Designing an antibody against a MIP18 family-like protein

Our target was the MIP18 family-like domain-containing protein from Rhodospirillales: MITEDEIREALRQVIDPDVGVNIVDLGLVESIRVAPEGIYVDLIMTTPACPQSAYLADQSERVAREAAKDELPVSVEVLDSPFWEPSRMSASAKAIMGWPG

We began with this antibody Fv, numbered sequentially along each chain: VH: QVQLVQSGAEVKKPGASVKVSCKASGYTSTHFRTNWMRQAPGQGLEWMGWIRIDDGATTYADKFQGRVTFTLDTSISTAYMELSRLRSDDTAVYYCARTHKKLPLLPSGKWGQGTLVTVSS VL: DVVMTQSPLSLPVTLGQPASISCRSSQSVLYSNGYSLLHWYLQKPGQSPQLLIYLVSKQFWGVPDRFSGSGSGTDFTLKISRVEAEDVGVYYCMQDLQGLLTFGQGTKLEIK

Co-folded model of the target and the binder:
């Protein structure tokens, strides 16, 4: 049915408004699990107590639900760990941020 | 990939002003600060302050407060540092570097090539 | 202001031997996310500074494994396990807590 890669690709629609980069390329997606009973997405934030966390979680749930054509429930959780750091960014995000590698 | 290209070397007399430019090429974004540092011959690095690209807010290191001004021309992706009332001990290489305004874990990874400013009578 | 103090300021080293550089901050550089915002730069002769180690111990992209960082609180160390000729230059620690950058005095590494 829907794959984790398809969910991850859909999550590129979710932009962190403080950074200007999508949450996949920014490295905010810690895990995606597709199970028979539902879809589970774990997010981390770039800073503790991020005021955008509810917005990002809500947008992630919406995007994942749409990608799954509403066939499975979606649960999005914002984790307290691991802490975000620059090496989590994709090559394209690093290029935008001026971070080689 | 972002590159920072600075203006060329300058020779100035004491009491004059100098304006150094720092042009960003590649992807441009308002989510950055342009930092300015200097290094006198045989000396260490000194931070002078930054200017935030989205709103032009500035922070100046205490040592330079009142003599340094940072400005922007966002239409050409260029930041400027102007240092006034130059003294001979302002002879240094001046560097620009970018940091992200919201991601405090992103240290300055991209530095300009440096601009030598020589102040002599 | 946070004062960064390096020692030694001059470090002559025989090729192939280890080197160690100390950096002490006048106050904590610990950020609320649990990382200390302490970084190491190398400035090779005639070049702009380049990032080596970020967040105390994380190697920047392309940095050889012989470079390592450690420390906590206010005391930090950069180690080179086996010095090579290309390692010559001035090493700086830097902190950027609160978006205010301060540098150590620099440690000049030379081959003796």
């Amino acid at each position: 049915m829907i794959t984790e890669d398809e969910i991850r690709e859909a999550l590129r629609q979710v932009i962190d408004p403080d950074v200007g980069v999508n949450i996949v390329d920014l490295g905010l997606v810690e895990s995606i699990r597709v199970a028979p009973e539902g879809i589970y997405v774990d997010l981390i934030m770039t800073t503790p107590a991020c005021p955008q966390s509810a917005y990002l979680a809500d947008q992630s749930e919406r995007v994942a639900r749409e990608a799954a054509k509403d066939e499975l429930p979606v649960s999005v959780e914002v984790l307290d760990s691991p802490f975000w750091e620059p090496s989590r960014m994709s090559a394209s995000a690093k290029a935008i941020m001026g971070w080689p590698g | 990939q972002v590159q920072l290209v600075q203006s060329g070397a300058e020779v100035k007399k004491p009491g004059a002003s100098v304006k150094v430019s720092c042009k960003a090429s590649g992807y441009t974004s308002t989510h950055f600060r342009t930092n300015w540092m200097r290094q006198a011959p045989g000396q260490g690095l000194e931070w002078m302050g930054w200017i935030r690209i989205d709103d032009g807010a500035t922070t100046y290191a205490d040592k330079f407060q009142g003599r340094v001004t940072f400005t922007l021309d966002t239409s050409i992706s260029t930041a400027y540092m102007e240092l006034s009332r130059l003294r001979s001990d302002d002879t240094a290489v001046y560097y620009c570097a970018r940091t992200h305004k919201k991601l405090p874990l992103l240290p300055s990874g991209k530095w300009g090539q440096g601009t030598l400013v020589t102040v002599s009578s | 202001d946070v004062v960064m103090t390096q020692s030694p300021l001059s470090l002559p080293v025989t090729l192939g031997q280890p080197a160690s550089i100390s950096c002490r901050s006048s106050q904590s550089v610990l950020y609320s996310n649990g990382y200390s915002l302490l970084h190491w730069y190398l400035q090779k002769p005639g070049q702009s500074p380049q990032l080596l180690i970020y967040l105390v111990s994380k190697q920047f992209w392309g940095v050889p494994d012989r470079f390592s960082g450690s420390g906590s609180g206010t005391d930090f160390t950069l180690k080179i396990s086996r010095v090579e000729a290309e390692d010559v230059g001035v090493y700086y620690c830097m902190q950027d807590l609160q978006g205010l950058l301060t540098f150590g005095q620099g440690t000049k590494l030379e081959i003796k």

Every structure and every effect on binding you will meet here was inferred by computation, and none was observed in an experiment.

The first variant paired H:p.Leu105Phe, in CDR-H3, with L:p.Ser32Gly, in CDR-L1, and the predicted complex stayed about as strong as before. H: and L: mark the antibody's heavy and light chains, and residues without a prefix belong to the target. One swap brought in an aromatic ring and the other removed a small polar side chain. Neither design could be placed reliably on the target, so the starting design remained our best so far, the incumbent.

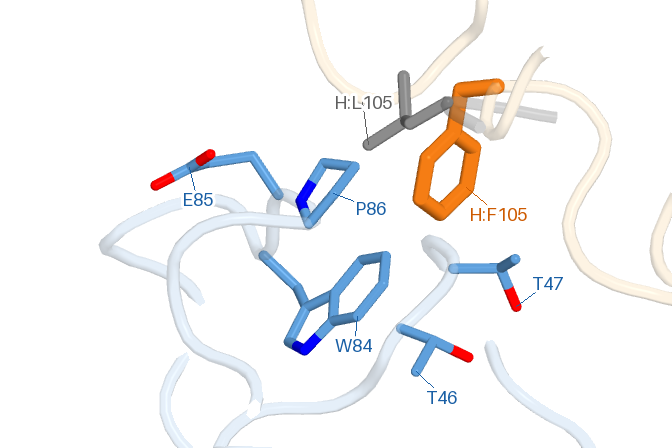
Here are H:p.Leu105Phe and target residues Thr46, Thr47, Trp84, Glu85 and Pro86, with the old side chain gray, the new one orange and the target's residues blue. These views use one predicted model apiece and draw its polar contacts as dashes; the text goes by what most predictions agree on, which may be fewer bonds.

Next came L:p.Tyr54Lys in the framework with L:p.Lys58Asn in CDR-L2, a pair that seemed to hurt predicted binding. Together they removed an aromatic ring and relocated a positive charge. With no trustworthy pose and two simultaneous changes, we could blame neither alone.

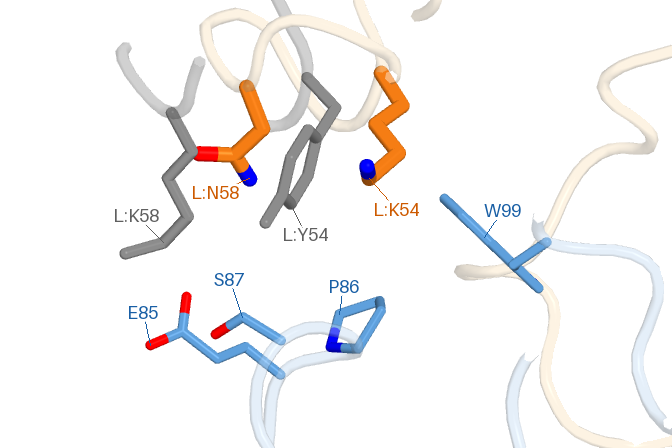
The swaps L:p.Tyr54Lys and L:p.Lys58Asn appear with target residues Glu85, Pro86, Ser87 and Trp99.

The computed effect of H:p.Leu103Val on binding was negative. This CDR-H3 side chain stayed hydrophobic but became shorter, branching closer to the backbone. Reach may have mattered, although the placement was too uncertain to show it.

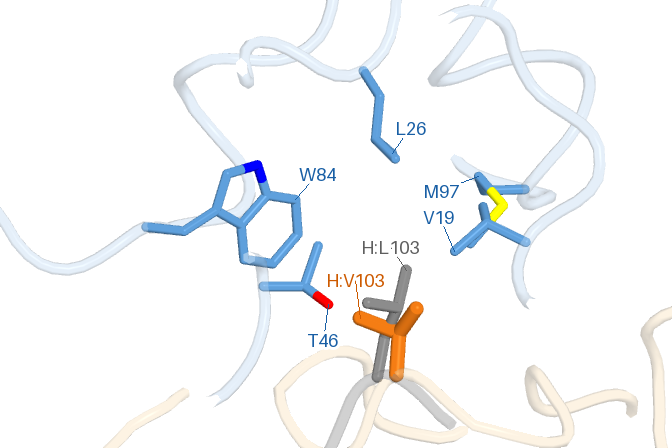
This is H:p.Leu103Val with target residues Val19, Leu26, Thr46, Trp84 and Met97.

With H:p.Phe32Leu, in CDR-H1, the prediction was a worse binder. A flat aromatic ring gave way to a smaller, branched side chain, and again there were no dependable contacts to explain the loss.

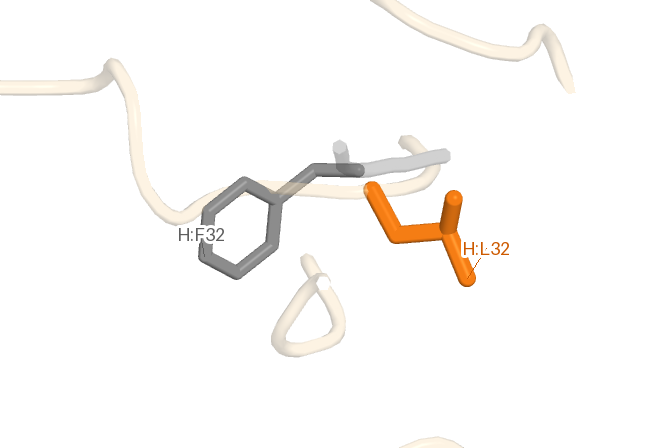
For H:p.Phe32Leu, the old binder is laid onto the new pose, with no target residue close enough to draw.

Judged against the incumbent, L:p.Tyr31Ser diminished modelled binding. Serine kept a hydroxyl at this CDR-L1 position but gave up the ring that carried it outward. Lost surface was a possible cause, though only a guess while the pose remained unsettled.

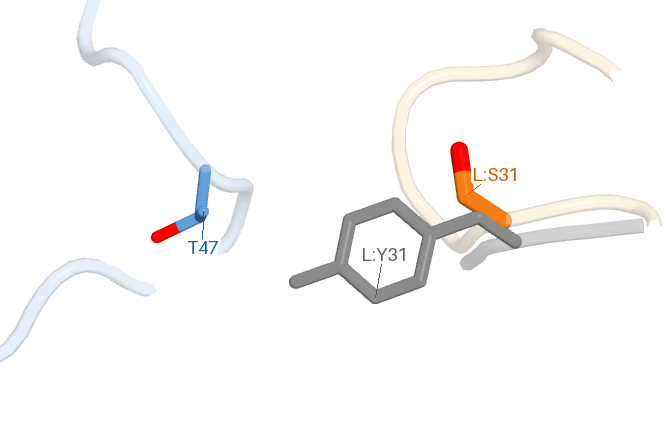
The swap L:p.Tyr31Ser is shown with the target's Thr47.

Owing to L:p.Tyr54Arg, the predicted complex weakened. This time the framework tyrosine changed alone, so we could infer that a flexible, positively charged side chain suited the position less well. We still had no reliable contacts, and the starting design stayed in place.

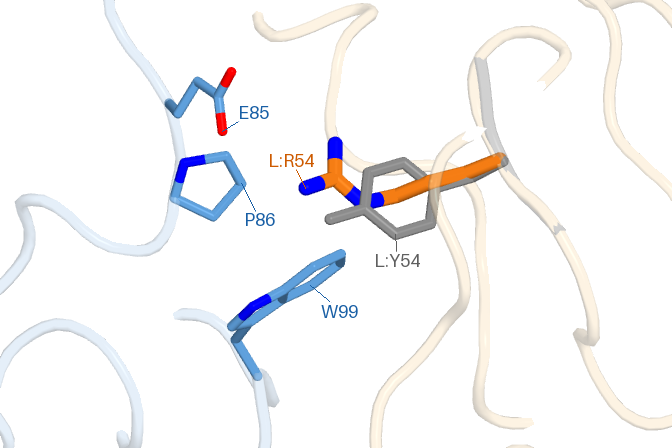
For L:p.Tyr54Arg, the old binder is laid onto the new pose beside target residues Glu85, Pro86 and Trp99.

Then came H:p.Leu106Met, in CDR-H3, which seemed to help predicted binding. The antibody now took up a well-defined position, with the methionine nestled against the target's Pro86, Met89, Met97 and Trp99. Notice that all of those partners were largely nonpolar. Methionine is hydrophobic like leucine, but longer, unbranched and more flexible, so it plausibly fitted this patch more closely. This variant became the incumbent.

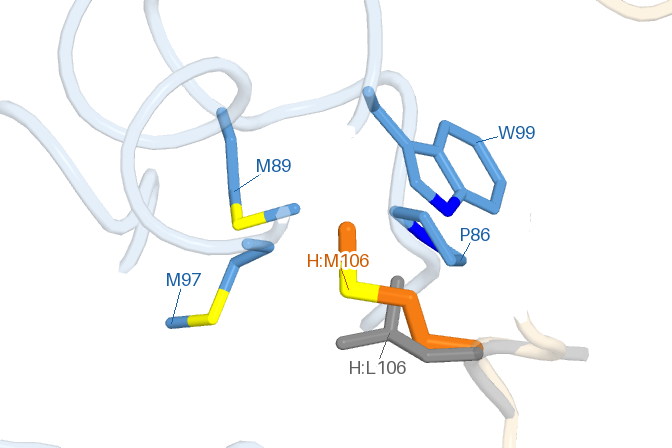
Here is H:p.Leu106Met with target residues Pro86, Met89, Met97 and Trp99.

On that background, the computed effect of L:p.Tyr54Met on binding was strongly negative. The tyrosine had rested against Pro86 and Trp99, sharing both with H:Met106, and without it the antibody no longer had a dependable pose. Aromatic rings often stack well on proline and tryptophan, and a flexible chain was probably a poor substitute. We kept the tyrosine.

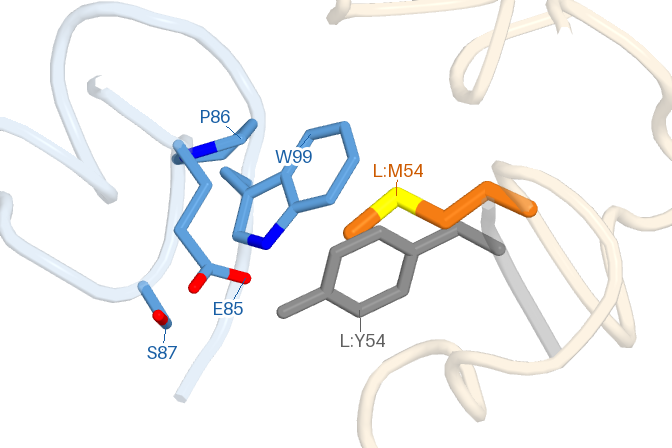
The swap L:p.Tyr54Met appears with target residues Glu85, Pro86, Ser87 and Trp99.

Combining H:p.Gly109Ala in CDR-H3 with L:p.Phe60Met in CDR-L2 gave what was predicted to be a better binder. The glycine had only grazed Gly98 and Trp99, whereas alanine settled against Trp99 and Pro100. The methionine met that same tryptophan and proline, as the phenylalanine had before it.

Elsewhere, H:Tyr27 gained a hydrogen bond to the backbone of Val19, and L:Tyr54 gained one to Glu85. In exchange, H:His31 lost its hydrogen bond to the Asp18 backbone and its contact with Val19, and H:Phe32 left Met97. Alanine's methyl group may have filled a small gap, but neither swap was tested alone, so the credit belonged to the pair. Both were carried forward.

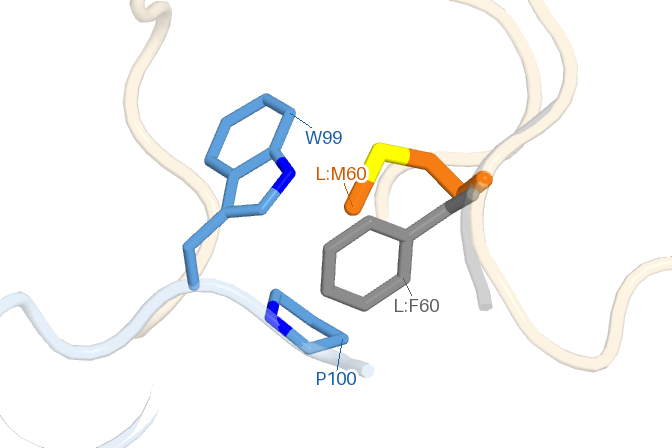
This view shows L:p.Phe60Met with target residues Trp99 and Pro100.

Compared with this new incumbent, L:p.Tyr54Leu reduced predicted binding. Leucine still lay against Pro86 and Trp99, but it could not form the hydrogen bond to Glu85. The heavy chain's contacts shifted too: H:Tyr27 lost its bond to Val19 and its contact with Met97, H:His31 moved from Asp18 to Val19, and H:Phe32 and H:His100 picked up Met97. Hydrophobic contact alone apparently could not replace the tyrosine.

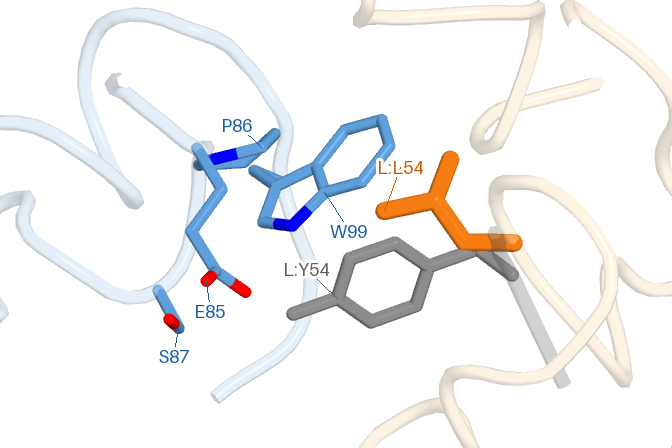
Here is L:p.Tyr54Leu with target residues Glu85, Pro86, Ser87 and Trp99.

With L:p.Leu55Glu, in CDR-L2, the modelled complex weakened. Leucine had only brushed Glu85, and glutamate found no lasting partner. Putting one negative charge near another was a likely cost. Further away, H:Tyr27 again let go of Val19 and Met97, and H:Pro104 left Thr47. H:His31 regained its Asp18 backbone bond and Val19 contact, and H:Phe32 returned to Met97, but that evidently did not compensate.

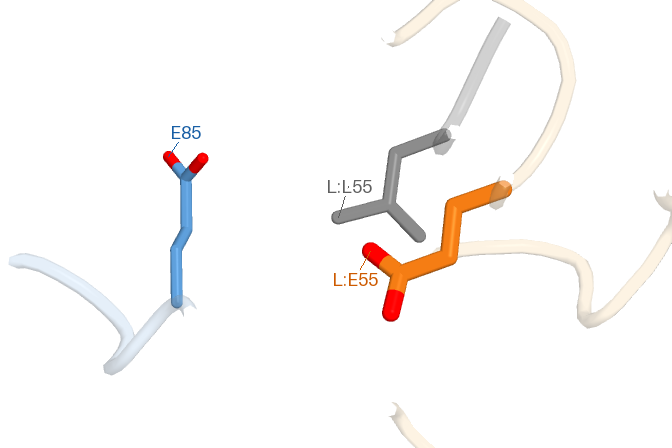
The swap L:p.Leu55Glu is drawn with the target's Glu85.

The predicted effect of H:p.Ser108Tyr on binding was negative. Neither side chain at this CDR-H3 position held a steady contact with the target. Yet H:Tyr27 lost its Val19 bond and Met97 contact, and H:His31 came off Asp18, while H:Phe32 gained Met97 and H:His100 gained Val19 and Met97. My reading was that the extra bulk disturbed neighbouring loops while adding no contact of its own.

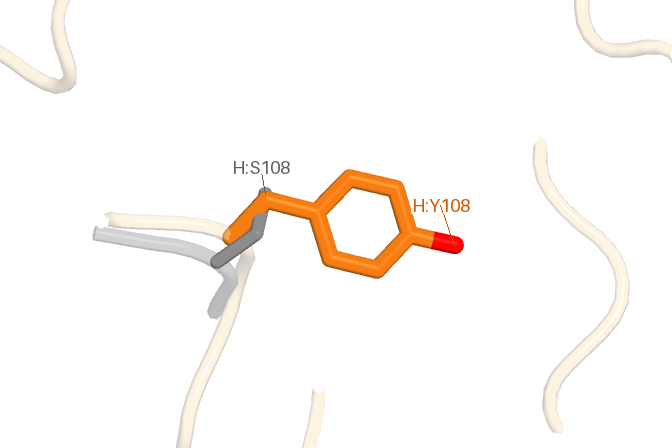
This is H:p.Ser108Tyr, with no target residue near enough to be drawn.

The swap H:p.Thr30Val, in CDR-H1, yielded a better predicted binder. It replaced a hydroxyl with a methyl group while keeping nearly the same shape. Neither residue engaged the target consistently, so the contacts did not explain the gain. The valine joined the incumbent.

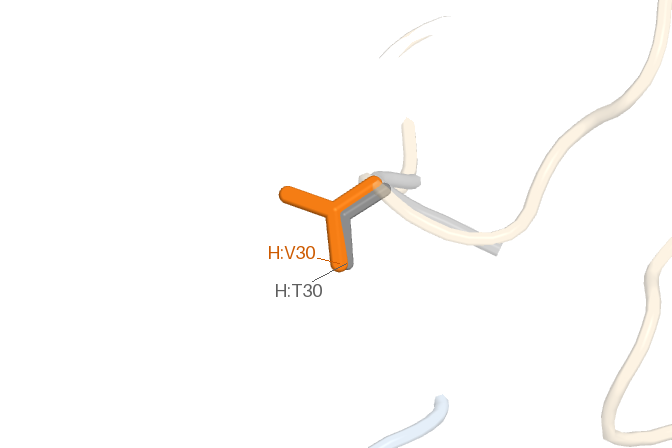
The swap H:p.Thr30Val appears alone, since no target residue is within drawing range.

Set against that incumbent, H:p.Lys102Glu together with H:p.Leu103Asp greatly diminished computed binding. In CDR-H3, the lysine had lain against Asp18 and used its own backbone to hydrogen-bond to Thr46, while the leucine had touched Val19, Thr46 and Trp84. After the swaps, no reliable pose remained. Glutamate might have repelled Asp18, and aspartate would be costly to bury on a largely nonpolar surface, but we could not separate those effects. Neither swap was kept.

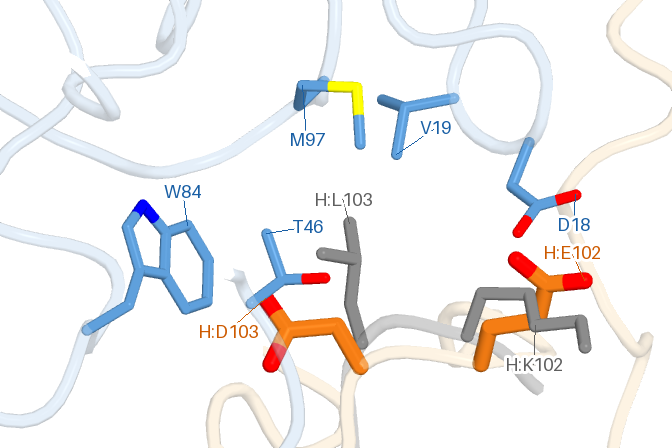
The variant carrying H:p.Lys102Glu and H:p.Leu103Asp is laid onto the earlier design's pose, with target residues Asp18, Val19, Thr46, Trp84 and Met97.

Owing to L:p.Tyr54His, the complex was predicted to weaken. Histidine kept a ring against Pro86 and Trp99 but lost the hydrogen bond to Glu85. L:Tyr35 bonded to that glutamate instead, and H:Lys110 lost touch with Gly98. Taken with the earlier replacements, this suggested that the position favored tyrosine's whole combination of size, aromatic face and far-reaching hydroxyl.

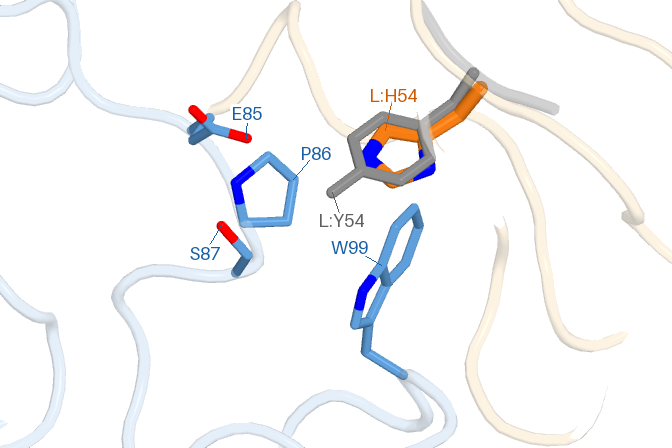
Here is L:p.Tyr54His with target residues Glu85, Pro86, Ser87 and Trp99.

In CDR-L1, L:p.Tyr35Trp seemed to help modelled binding. Tryptophan leaned on Phe83 and Glu85, as tyrosine had, and its larger ring system may have covered them better. That explanation was tentative, because no new partner appeared and some contacts went away: the hydrogen bond from H:His31 to Asp18, the backbone bond from H:Lys102 to Thr46, and the contact of H:Lys110 with Gly98. The swap was kept.

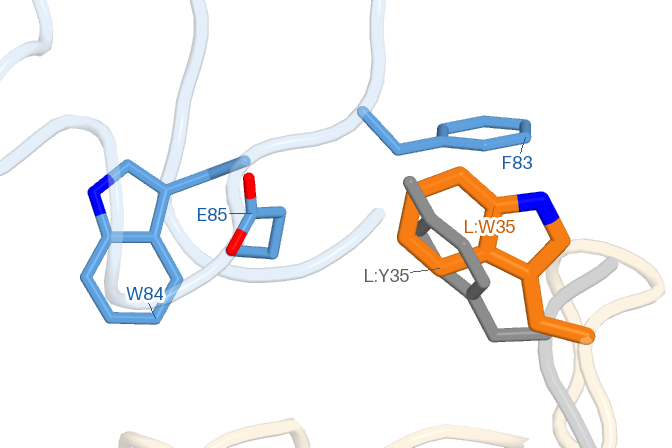
The swap L:p.Tyr35Trp is shown with target residues Phe83, Trp84 and Glu85.

That variant was the best overall. It carried H:p.Thr30Val, H:p.Leu106Met, H:p.Gly109Ala, L:p.Tyr35Trp and L:p.Phe60Met, had a confidently modelled interface, and was predicted to bind far better than the starting design.

Its sequence was: VH: QVQLVQSGAEVKKPGASVKVSCKASGYTSVHFRTNWMRQAPGQGLEWMGWIRIDDGATTYADKFQGRVTFTLDTSISTAYMELSRLRSDDTAVYYCARTHKKLPLMPSAKWGQGTLVTVSS VL: DVVMTQSPLSLPVTLGQPASISCRSSQSVLYSNGWSLLHWYLQKPGQSPQLLIYLVSKQMWGVPDRFSGSGSGTDFTLKISRVEAEDVGVYYCMQDLQGLLTFGQGTKLEIK

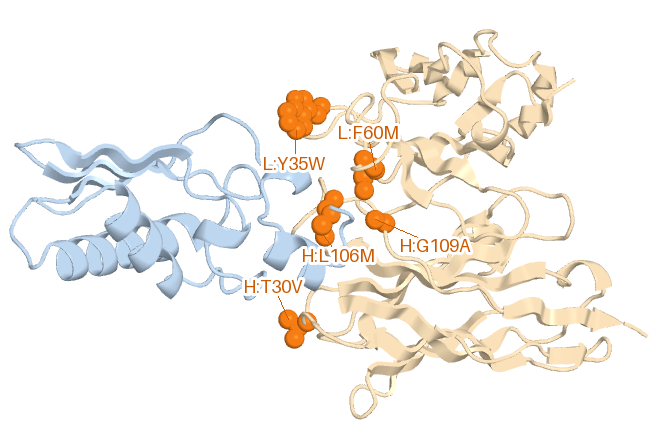
The whole final complex shows the target in pale blue and the binder in pale orange, with side chains that differ from the start as orange spheres.

So what did this target want from a binder? The predictions favored nonpolar cover over the patch formed by Pro86, Met97, Trp99 and Pro100. A flexible methionine at H:106 and a tyrosine at L:54 had the clearest support, with the tyrosine also bonding to Glu85. Small H:Ala109 and flexible L:Met60 were favored as a pair, and H:Pro107 and L:Leu51 added to the cover of Trp99.

Beside that patch, the predictions favored a full-length leucine at H:103, against Val19, Thr46 and Trp84, and a broad aromatic side chain at L:35, against Phe83 and Glu85. H:Lys102 lay against Asp18, while H:Tyr27 and H:Ser29 hydrogen-bonded to the backbone of Val19 and Asp18 respectively, although none of these three was tested alone. Valine was preferred at H:30, for no visible reason.

The predictions argued against acidic side chains near Glu85 or as a pair at H:102 and H:103, against bulk at H:108, and against trimming the rings at H:32 and L:31, at least in the starting design. Most consistently, they favored leaving L:Tyr54 alone.